Interviewer: How does the starting nanobody sit on its target, a PAAR repeat-containing protein from Burkholderiaceae?

Target: MKEREIIYWVATVGSTTERGGRISKVSRGAEFDGFKAALVGDTVTCDDGTEAIILDGSGFAAMWADKPFALVGSRLSNGDRIATTPQTAFGIPVKEGVTIPGLFEPGYVAPRASDAGSDHV

Starting nanobody: QVQLQESGGGLVQAGGSLRLSCAASGRTDSIYVMGWFRQAPGKEREFVAAVHVVYGSSYNADSVKGRFTISRDNAKNTVSLQMNSLKPEDTAVYYCAARRSGSFDEESFDYWGQGTQVTVSS

Folding the sequences together gives this model.
């Protein structure tokens, strides 16, 4: 029996939203060759001047400066949701039955690296 | 703490291939991200590729997309970089890097190897 897998693609400048917006700016982002990825906690600005905060994303599966990436499907503070992304170079593979800490979880904070390195963990 | 050992560098003709390997040793049980960076003479160190060793998310720099593939070994804490269709501009010292968190940004990597030279002749 073949395991099923869903890929959640990283949202970037150029991503569209369910309410018809298109992201033109992110307040911080992560610079990748060829795109600027959005992060959870960023303020995004759409073409029409609408601003919102990205509420959830990739959790522990992928982070930049300890912030998860925004994904297709991520919620925005104004009730909108990321609908598309212009890139297919970076995605989060999620296998059936596998739980990723913090995936689509607002307010997720990853464990600190120093705590994870303790000899009692 | 954690030691990283690169292997597989060398001299190769343009259009050729090399496979770099990196083995992590020491306290490796909480290493979550491993990757490759490179630095050519007179240039800043640049990202090449990275992979989350538990969840498998990965990406490559645009300059090597379609030519380089990062992979992880089932023995955990070992990653490889398959480099195909090599060009003279790929000439650089290649560094393995690792960290205990899921963060991919280059300023966040905790451990670095000594580097292995890759030279691509025309």
């Amino acid at each position: 029996m073949k395991e099923r897998e869903i890929i959640y693609w990283v949202a970037t400048v150029g991503s569209t939203t369910e309410r018809g917006g298109r992201i033109s700016k992110v307040s911080r982002g992560a610079e990748f060759d060829g795109f600027k990825a959005a992060l959870v906690g960023d303020t995004v600005t759409c073409d029409d001047g609408t601003e919102a905060i990205i509420l959830d994303g990739s959790g522990f599966a992928a982070m930049w400066a300890d912030k998860p990436f925004a994904l297709v499907g991520s919620r925005l503070s104004n009730g909108d949701r990321i609908a598309t992304t212009p890139q297919t170079a970076f995605g989060i593979p999620v296998k059936e039955g596998v739980t990723i800490p913090g995936l689509f979880e607002p307010g997720y904070v990853a464990p600190r690296a120093s705590d994870a390195g303790s000899d009692h963990v | 703490q954690v030691q990283l050992q690169e292997s597989g560098g060398g001299l190769v003709q343009a259009g050729g291939s090399l496979r770099l390997s990196c083995a992590a040793s020491g306290r490796t049980d909480s290493i979550y991200v491993m990757g490759w960076f490179r630095q050519a003479p007179g240039k800043e160190r640049e990202f090449v590729a990275a992979v989350h060793v538990v969840y498998g998310s990965s990406y490559n720099a645009d300059s090597v997309k379609g030519r380089f593939t990062i992979s992880r070994d089932n023995a955990k804490n070992t990653v490889s970089l398959q480099m195909n269709s090599l060009k003279p501009e790929d000439t650089a010292v290649y560094y393995c890097a690792a960290r205990r968190s899921g963060s991919f940004d280059e300023e966040s990597f905790d451990y670095w190897g000594q580097g292995t030279q890759v030279t691509v002749s025309s």

Designer: All structures and binding changes here are computed, not measured. Numbering is sequential along each chain, with no antibody scheme. In CDR3, Gly102 and Phe104 form backbone hydrogen bonds with the target's Met63. In CDR2, His52 and Ser57 bond to the target backbone at Phe60 and Ala61, while Tyr59 rests against the target's Phe32 and Phe90.

Interviewer: What do V54E and G102S do together?

Designer: The modelled interaction gets much stronger, making this variant the incumbent, the design to beat. Position 54 has no stable contact before or after. Ser102 keeps glycine's backbone bond, adds a hydrogen bond to the target's Phe60 backbone, and nestles against Phe60 and Met63. Serine looks responsible, but this pair alone cannot establish that.

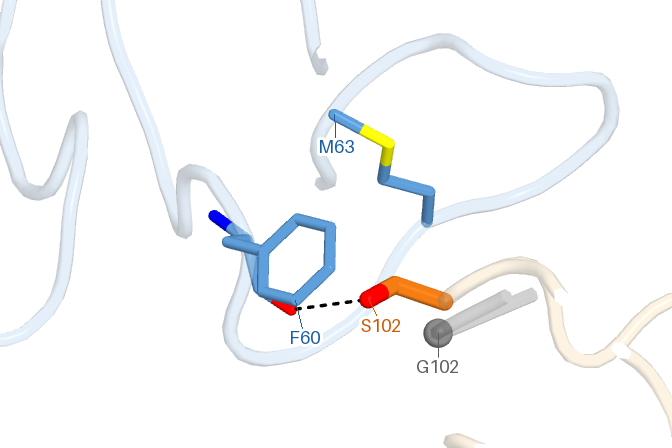
G102S beside Phe60 and Met63, with the old side chain gray, the new one orange and target residues blue. Only one of the repeated predictions is pictured each time, with dashes for its possible hydrogen bonds; the text counts only contacts that most of the models share.

Interviewer: And S57V?

Designer: The predicted interaction holds level, so the incumbent stays. Valine trades serine's hydrogen bond to target Ala61 for nonpolar contact with Ala61 and Ala62. Elsewhere, the binder's links to target Asp119 disappear. Gains and losses may cancel.

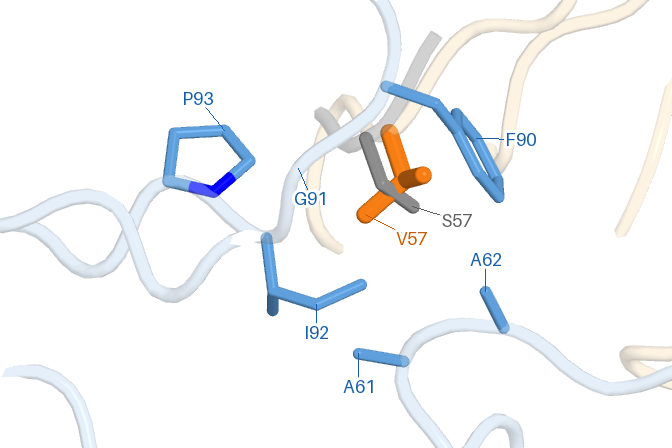
S57V with target Ala61, Ala62, Phe90 and Ile92.

Interviewer: What about Y59H with S102M?

Designer: The modelled interaction is far weaker, and both are dropped. Tyr59 lay against target Phe32 and Phe90, and Ser102 against Phe60 and Met63. The variant has no reliable placement, and neither mutation can be blamed separately.

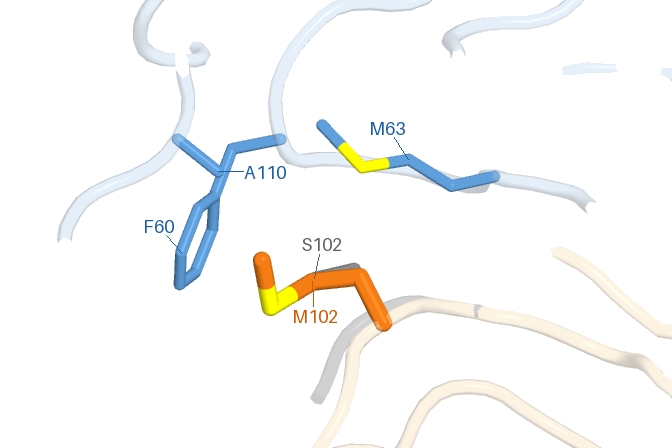
S102M with target Phe60, Met63 and Ala110.

Interviewer: How does H52L fare?

Designer: It greatly weakens the modelled interaction. Histidine touched target Phe60 and Ala61 and bonded to the Phe60 backbone. Leucine's side chain cannot hydrogen-bond, a plausible cause, though its own contacts are uncertain.

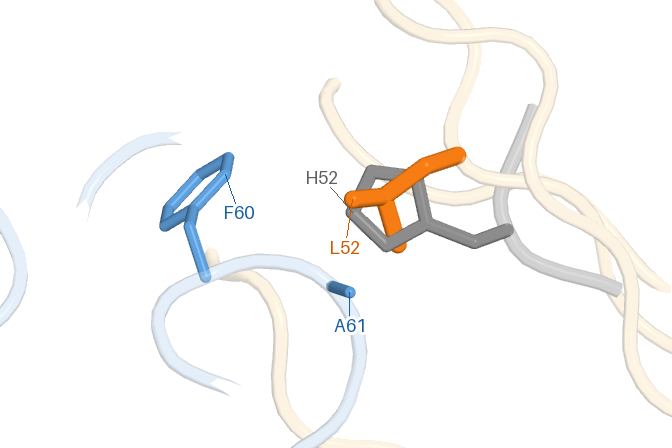
H52L with target Phe60 and Ala61.

Interviewer: And S102R?

Designer: Predicted binding falls sharply, leaving no dependable arrangement. Serine fitted closely against target Phe60 and Met63, where a long, charged arginine may lack room.

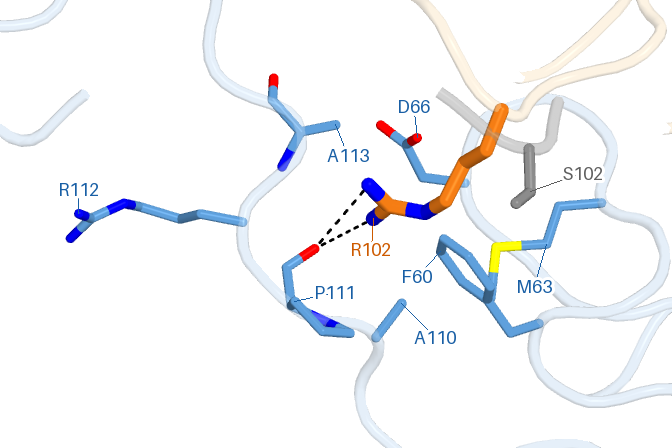
S102R with target Phe60, Met63, Asp66 and Arg112.

Interviewer: What happens with E106R?

Designer: The modelled interaction strengthens, and this becomes the incumbent. Glutamate had no lasting contact, whereas arginine bonds to the target's Glu31 backbone and leans on Phe32. Positive charge probably suits this acidic stretch. The gain comes despite binder Ser103 exchanging its bonds to target Asp66 for one to Ala65.

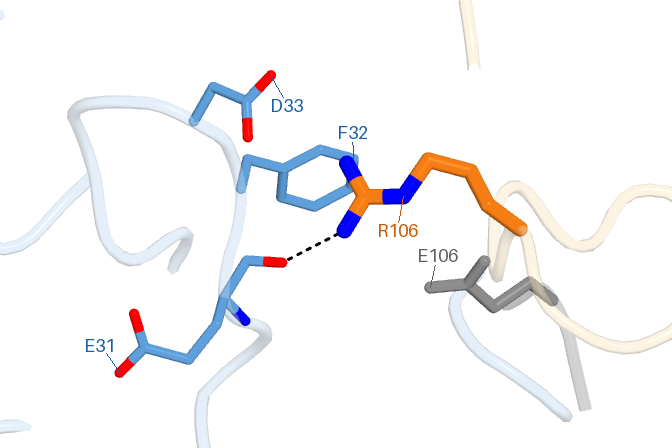
E106R with target Glu31, Phe32 and Asp33.

Interviewer: What does Y55F do?

Designer: Little changes in predicted strength, so tyrosine stays. Either ring touches target Ala61, Val98, Ile100 and Pro101, suggesting that this nonpolar patch has little use for the hydroxyl.

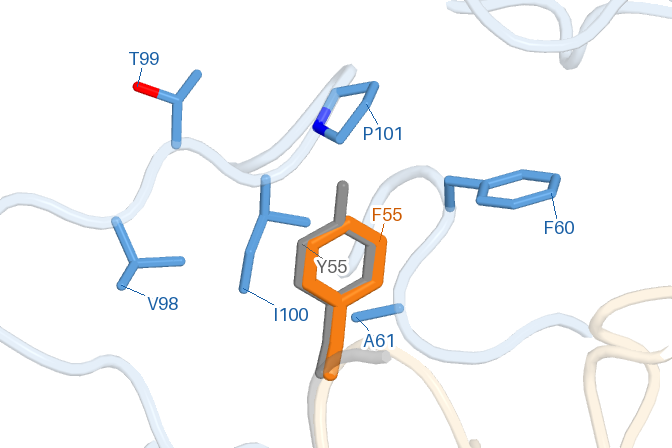
Y55F with target Ala61, Val98, Ile100 and Pro101.

Interviewer: And H52L on this incumbent?

Designer: Again the modelled interaction is much weaker, with no trustworthy placement. That reinforces the inference that histidine's bond to the target's Phe60 backbone, or its flat shape, matters.

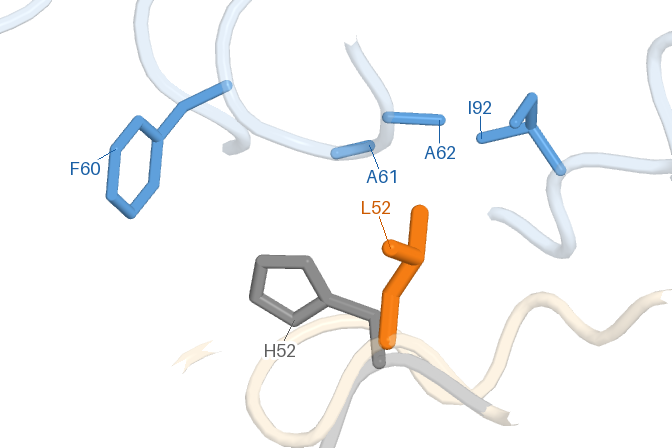
H52L laid onto the earlier design's pose, with target Phe60, Ala61, Ala62 and Ile92.

Interviewer: What about S30G, in CDR1?

Designer: Predicted binding is essentially unchanged, and the mutation is left behind. Neither serine nor glycine engages the target consistently.

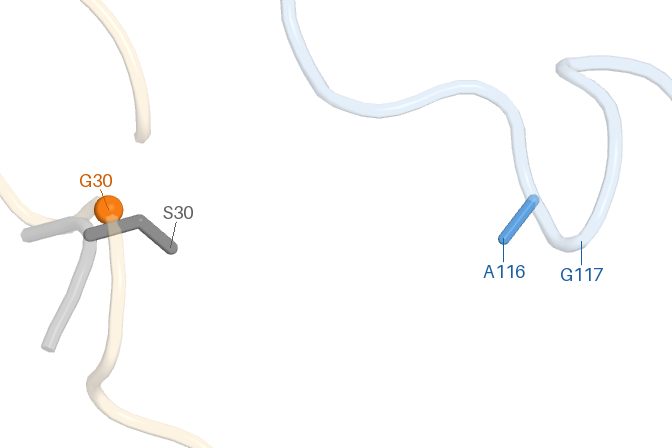
S30G with target Ala116 and Gly117.

Interviewer: And Y59V?

Designer: The modelled interaction gets weaker. Tyrosine spanned target Phe32, Phe35, Ala89 and Phe90 and bonded to the Asp33 backbone. Valine retains only Phe32 and Phe90, apparently too short to cover this aromatic patch, and it has no hydroxyl to offer.

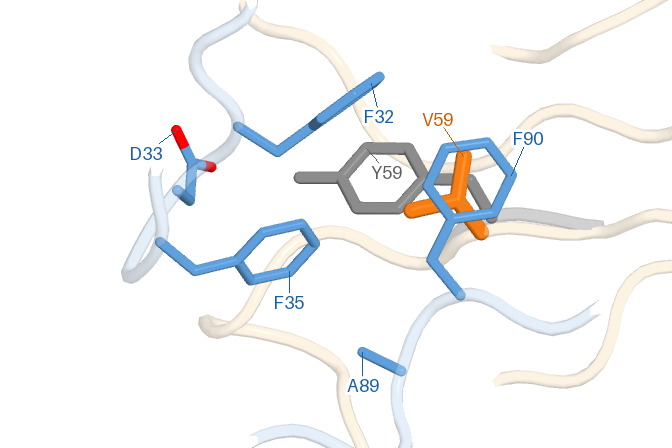
Y59V with target Phe32, Asp33, Phe35, Ala89 and Phe90.

Interviewer: What if S102G restores the original glycine?

Designer: A large drop in predicted binding follows. Serine's hydrogen bonds to target Phe60 and Met63 vanish, and glycine only grazes Met63. Binder Arg106 also loses its bond to target Glu31. With Glu54 still present, this isolates the value of Ser102.

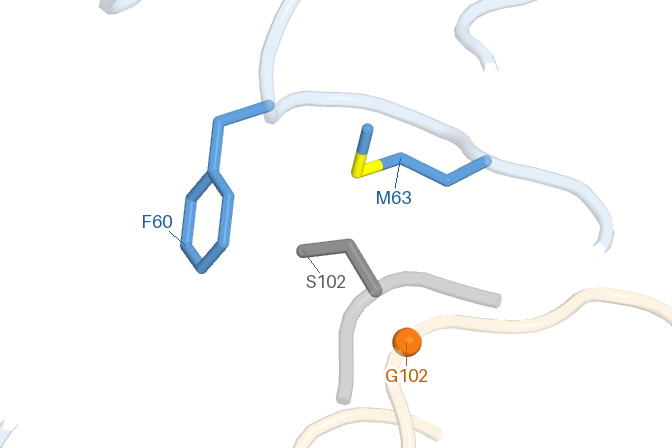
S102G with target Phe60 and Met63.

Interviewer: How about S30D?

Designer: The modelled interaction stays about the same, and the incumbent stands. Aspartate, like serine, finds no regular partner on the target.

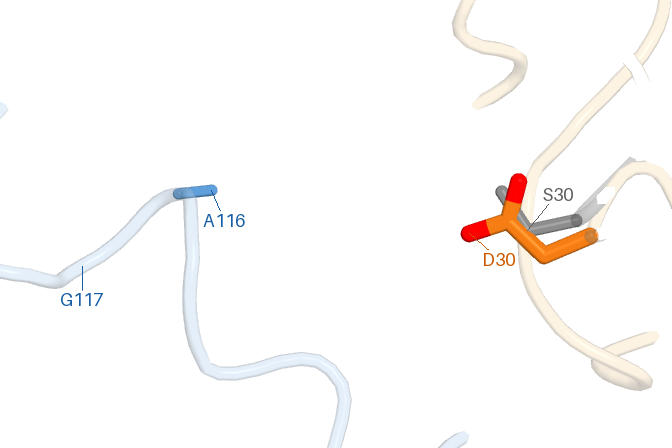
S30D with target Ala116 and Gly117.

Interviewer: And D105N?

Designer: It makes no real difference to predicted binding, so aspartate remains. These similarly sized residues both lie against target Trp64, and the charge seems dispensable.

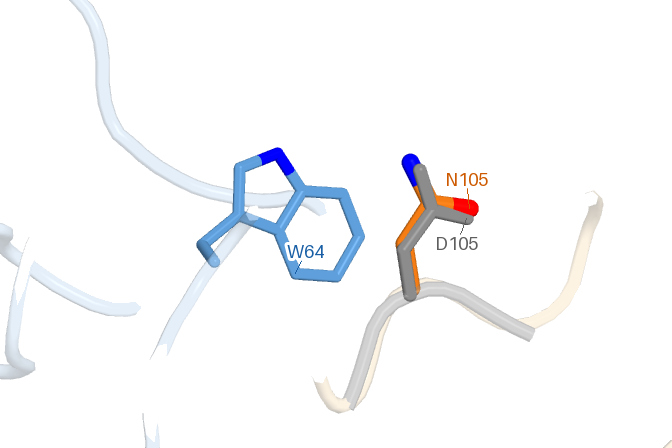
D105N with target Trp64.

Interviewer: What comes of Y59W with F104I?

Designer: Together they weaken the modelled interaction severely. Tyr59 covered the target's aromatic patch, while Phe104 pressed against target Ala62 and Phe90. Enlarging one ring and removing the other may spoil the fit, but the new contacts are uncertain and the effects cannot be separated.

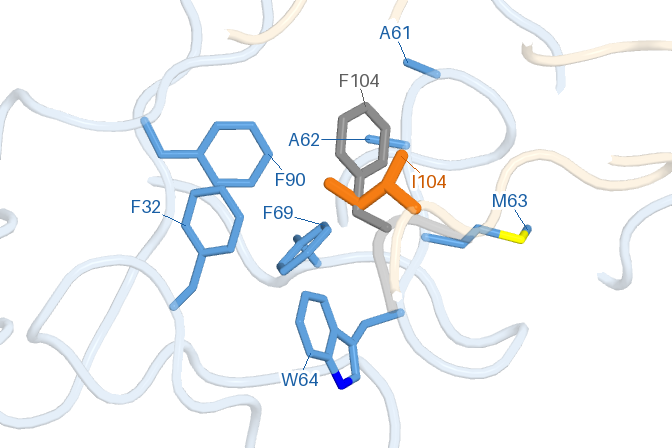
F104I with target Ala62, Met63, Trp64 and Phe90.

Interviewer: And S57A?

Designer: The modelled interaction gets stronger, giving a new incumbent. Alanine gives up serine's bond to target Ala61 and only brushes Ala61, Ala62 and Phe90 through Pro93. Binder Arg106 loses its bond to target Glu31 too, so the contacts do not explain the gain. Perhaps this largely nonpolar spot prefers a very small nonpolar group, since the larger valine brought no benefit.

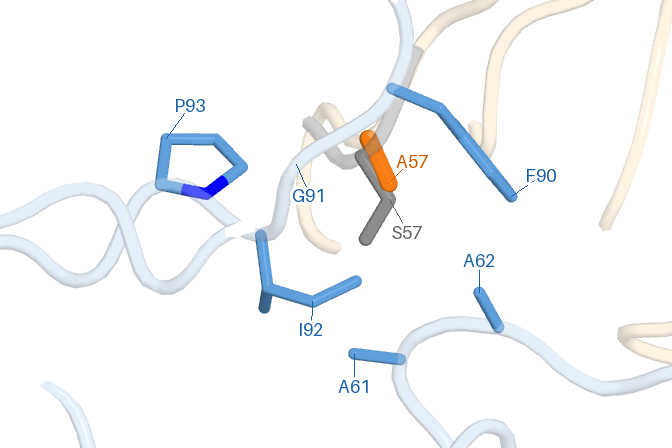
S57A with target Ala61, Ala62 and Phe90 through Pro93.

Interviewer: What does S102E do?

Designer: Predicted binding becomes far weaker, and the nanobody cannot be placed reliably. Like arginine, glutamate probably overfills serine's niche by target Phe60 and Met63. Losses with both charges point toward size.

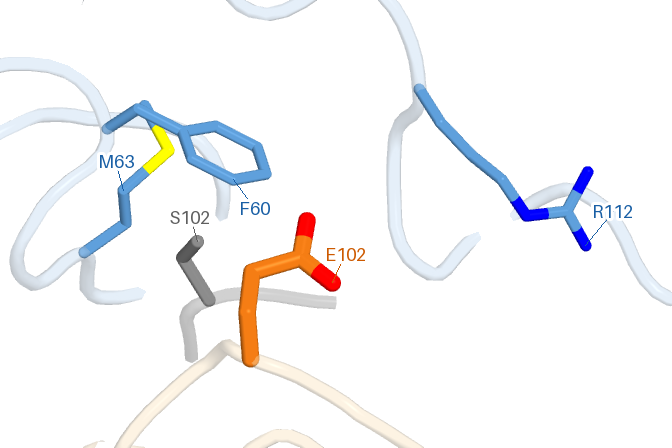
S102E with target Phe60, Met63 and Arg112.

Interviewer: And Y55F, now alongside Ala57?

Designer: Once more the modelled interaction is level, and tyrosine is kept. The ring retains the same nonpolar partners, and a new bond from binder Tyr59 to target Asp33 brings no evident advantage.

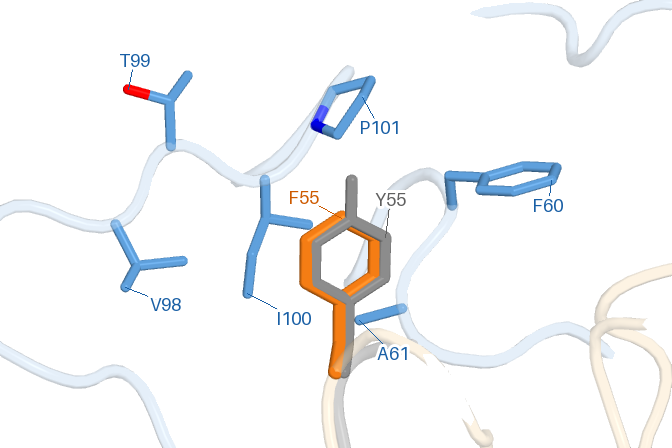
Y55F with target Ala61, Val98, Ile100 and Pro101.

Interviewer: What about D105Y?

Designer: It weakens the modelled interaction and is set aside. Tyrosine touches target Trp64 just as aspartate did, so the contacts offer no explanation. Bulk is a possibility, given that asparagine was tolerated.

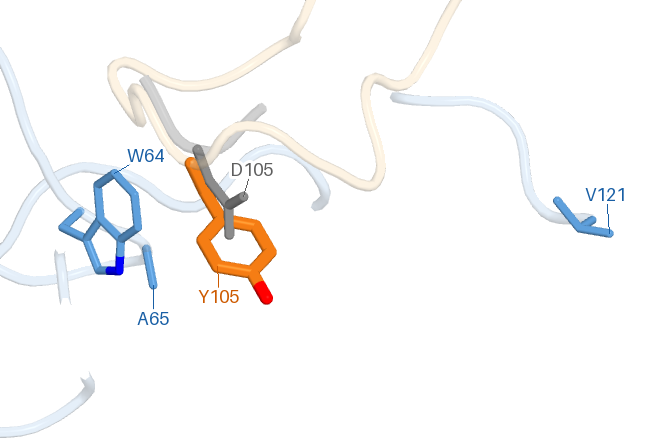
D105Y with target Trp64, Ala65 and Val121.

Interviewer: Which design comes out best overall?

Designer: The one carrying V54E, S57A, G102S and E106R, whose modelled interaction is far stronger than the starting nanobody's.

Final sequence: QVQLQESGGGLVQAGGSLRLSCAASGRTDSIYVMGWFRQAPGKEREFVAAVHVEYGASYNADSVKGRFTISRDNAKNTVSLQMNSLKPEDTAVYYCAARRSSSFDRESFDYWGQGTQVTVSS

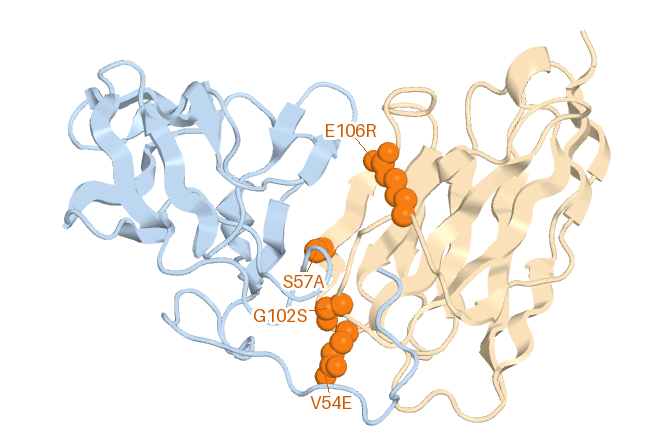
The final complex, with the target pale blue, the binder pale orange and side chains that differ from the start as orange spheres.

Interviewer: So what does this target want from a binder?

Designer: The predictions favor close hydrogen bonding to the backbone of its Phe60 to Met63 loop, supplied by the binder's small, polar Ser102, by His52 and by the backbone of Phe104. Around that, they favor aromatic rings on nonpolar patches: Tyr59 for its reach, and tyrosine or phenylalanine at 55. Phe104's ring is worth keeping, although it is never changed alone. Alanine suits position 57, and arginine suits 106, where it forms a salt bridge with target Asp33 in the final complex.

The predictions disfavor glycine or long side chains at binder position 102, leucine at 52, valine at 59 and tyrosine at 105. Position 30 appears tolerant, and Glu54 has no demonstrated contribution of its own.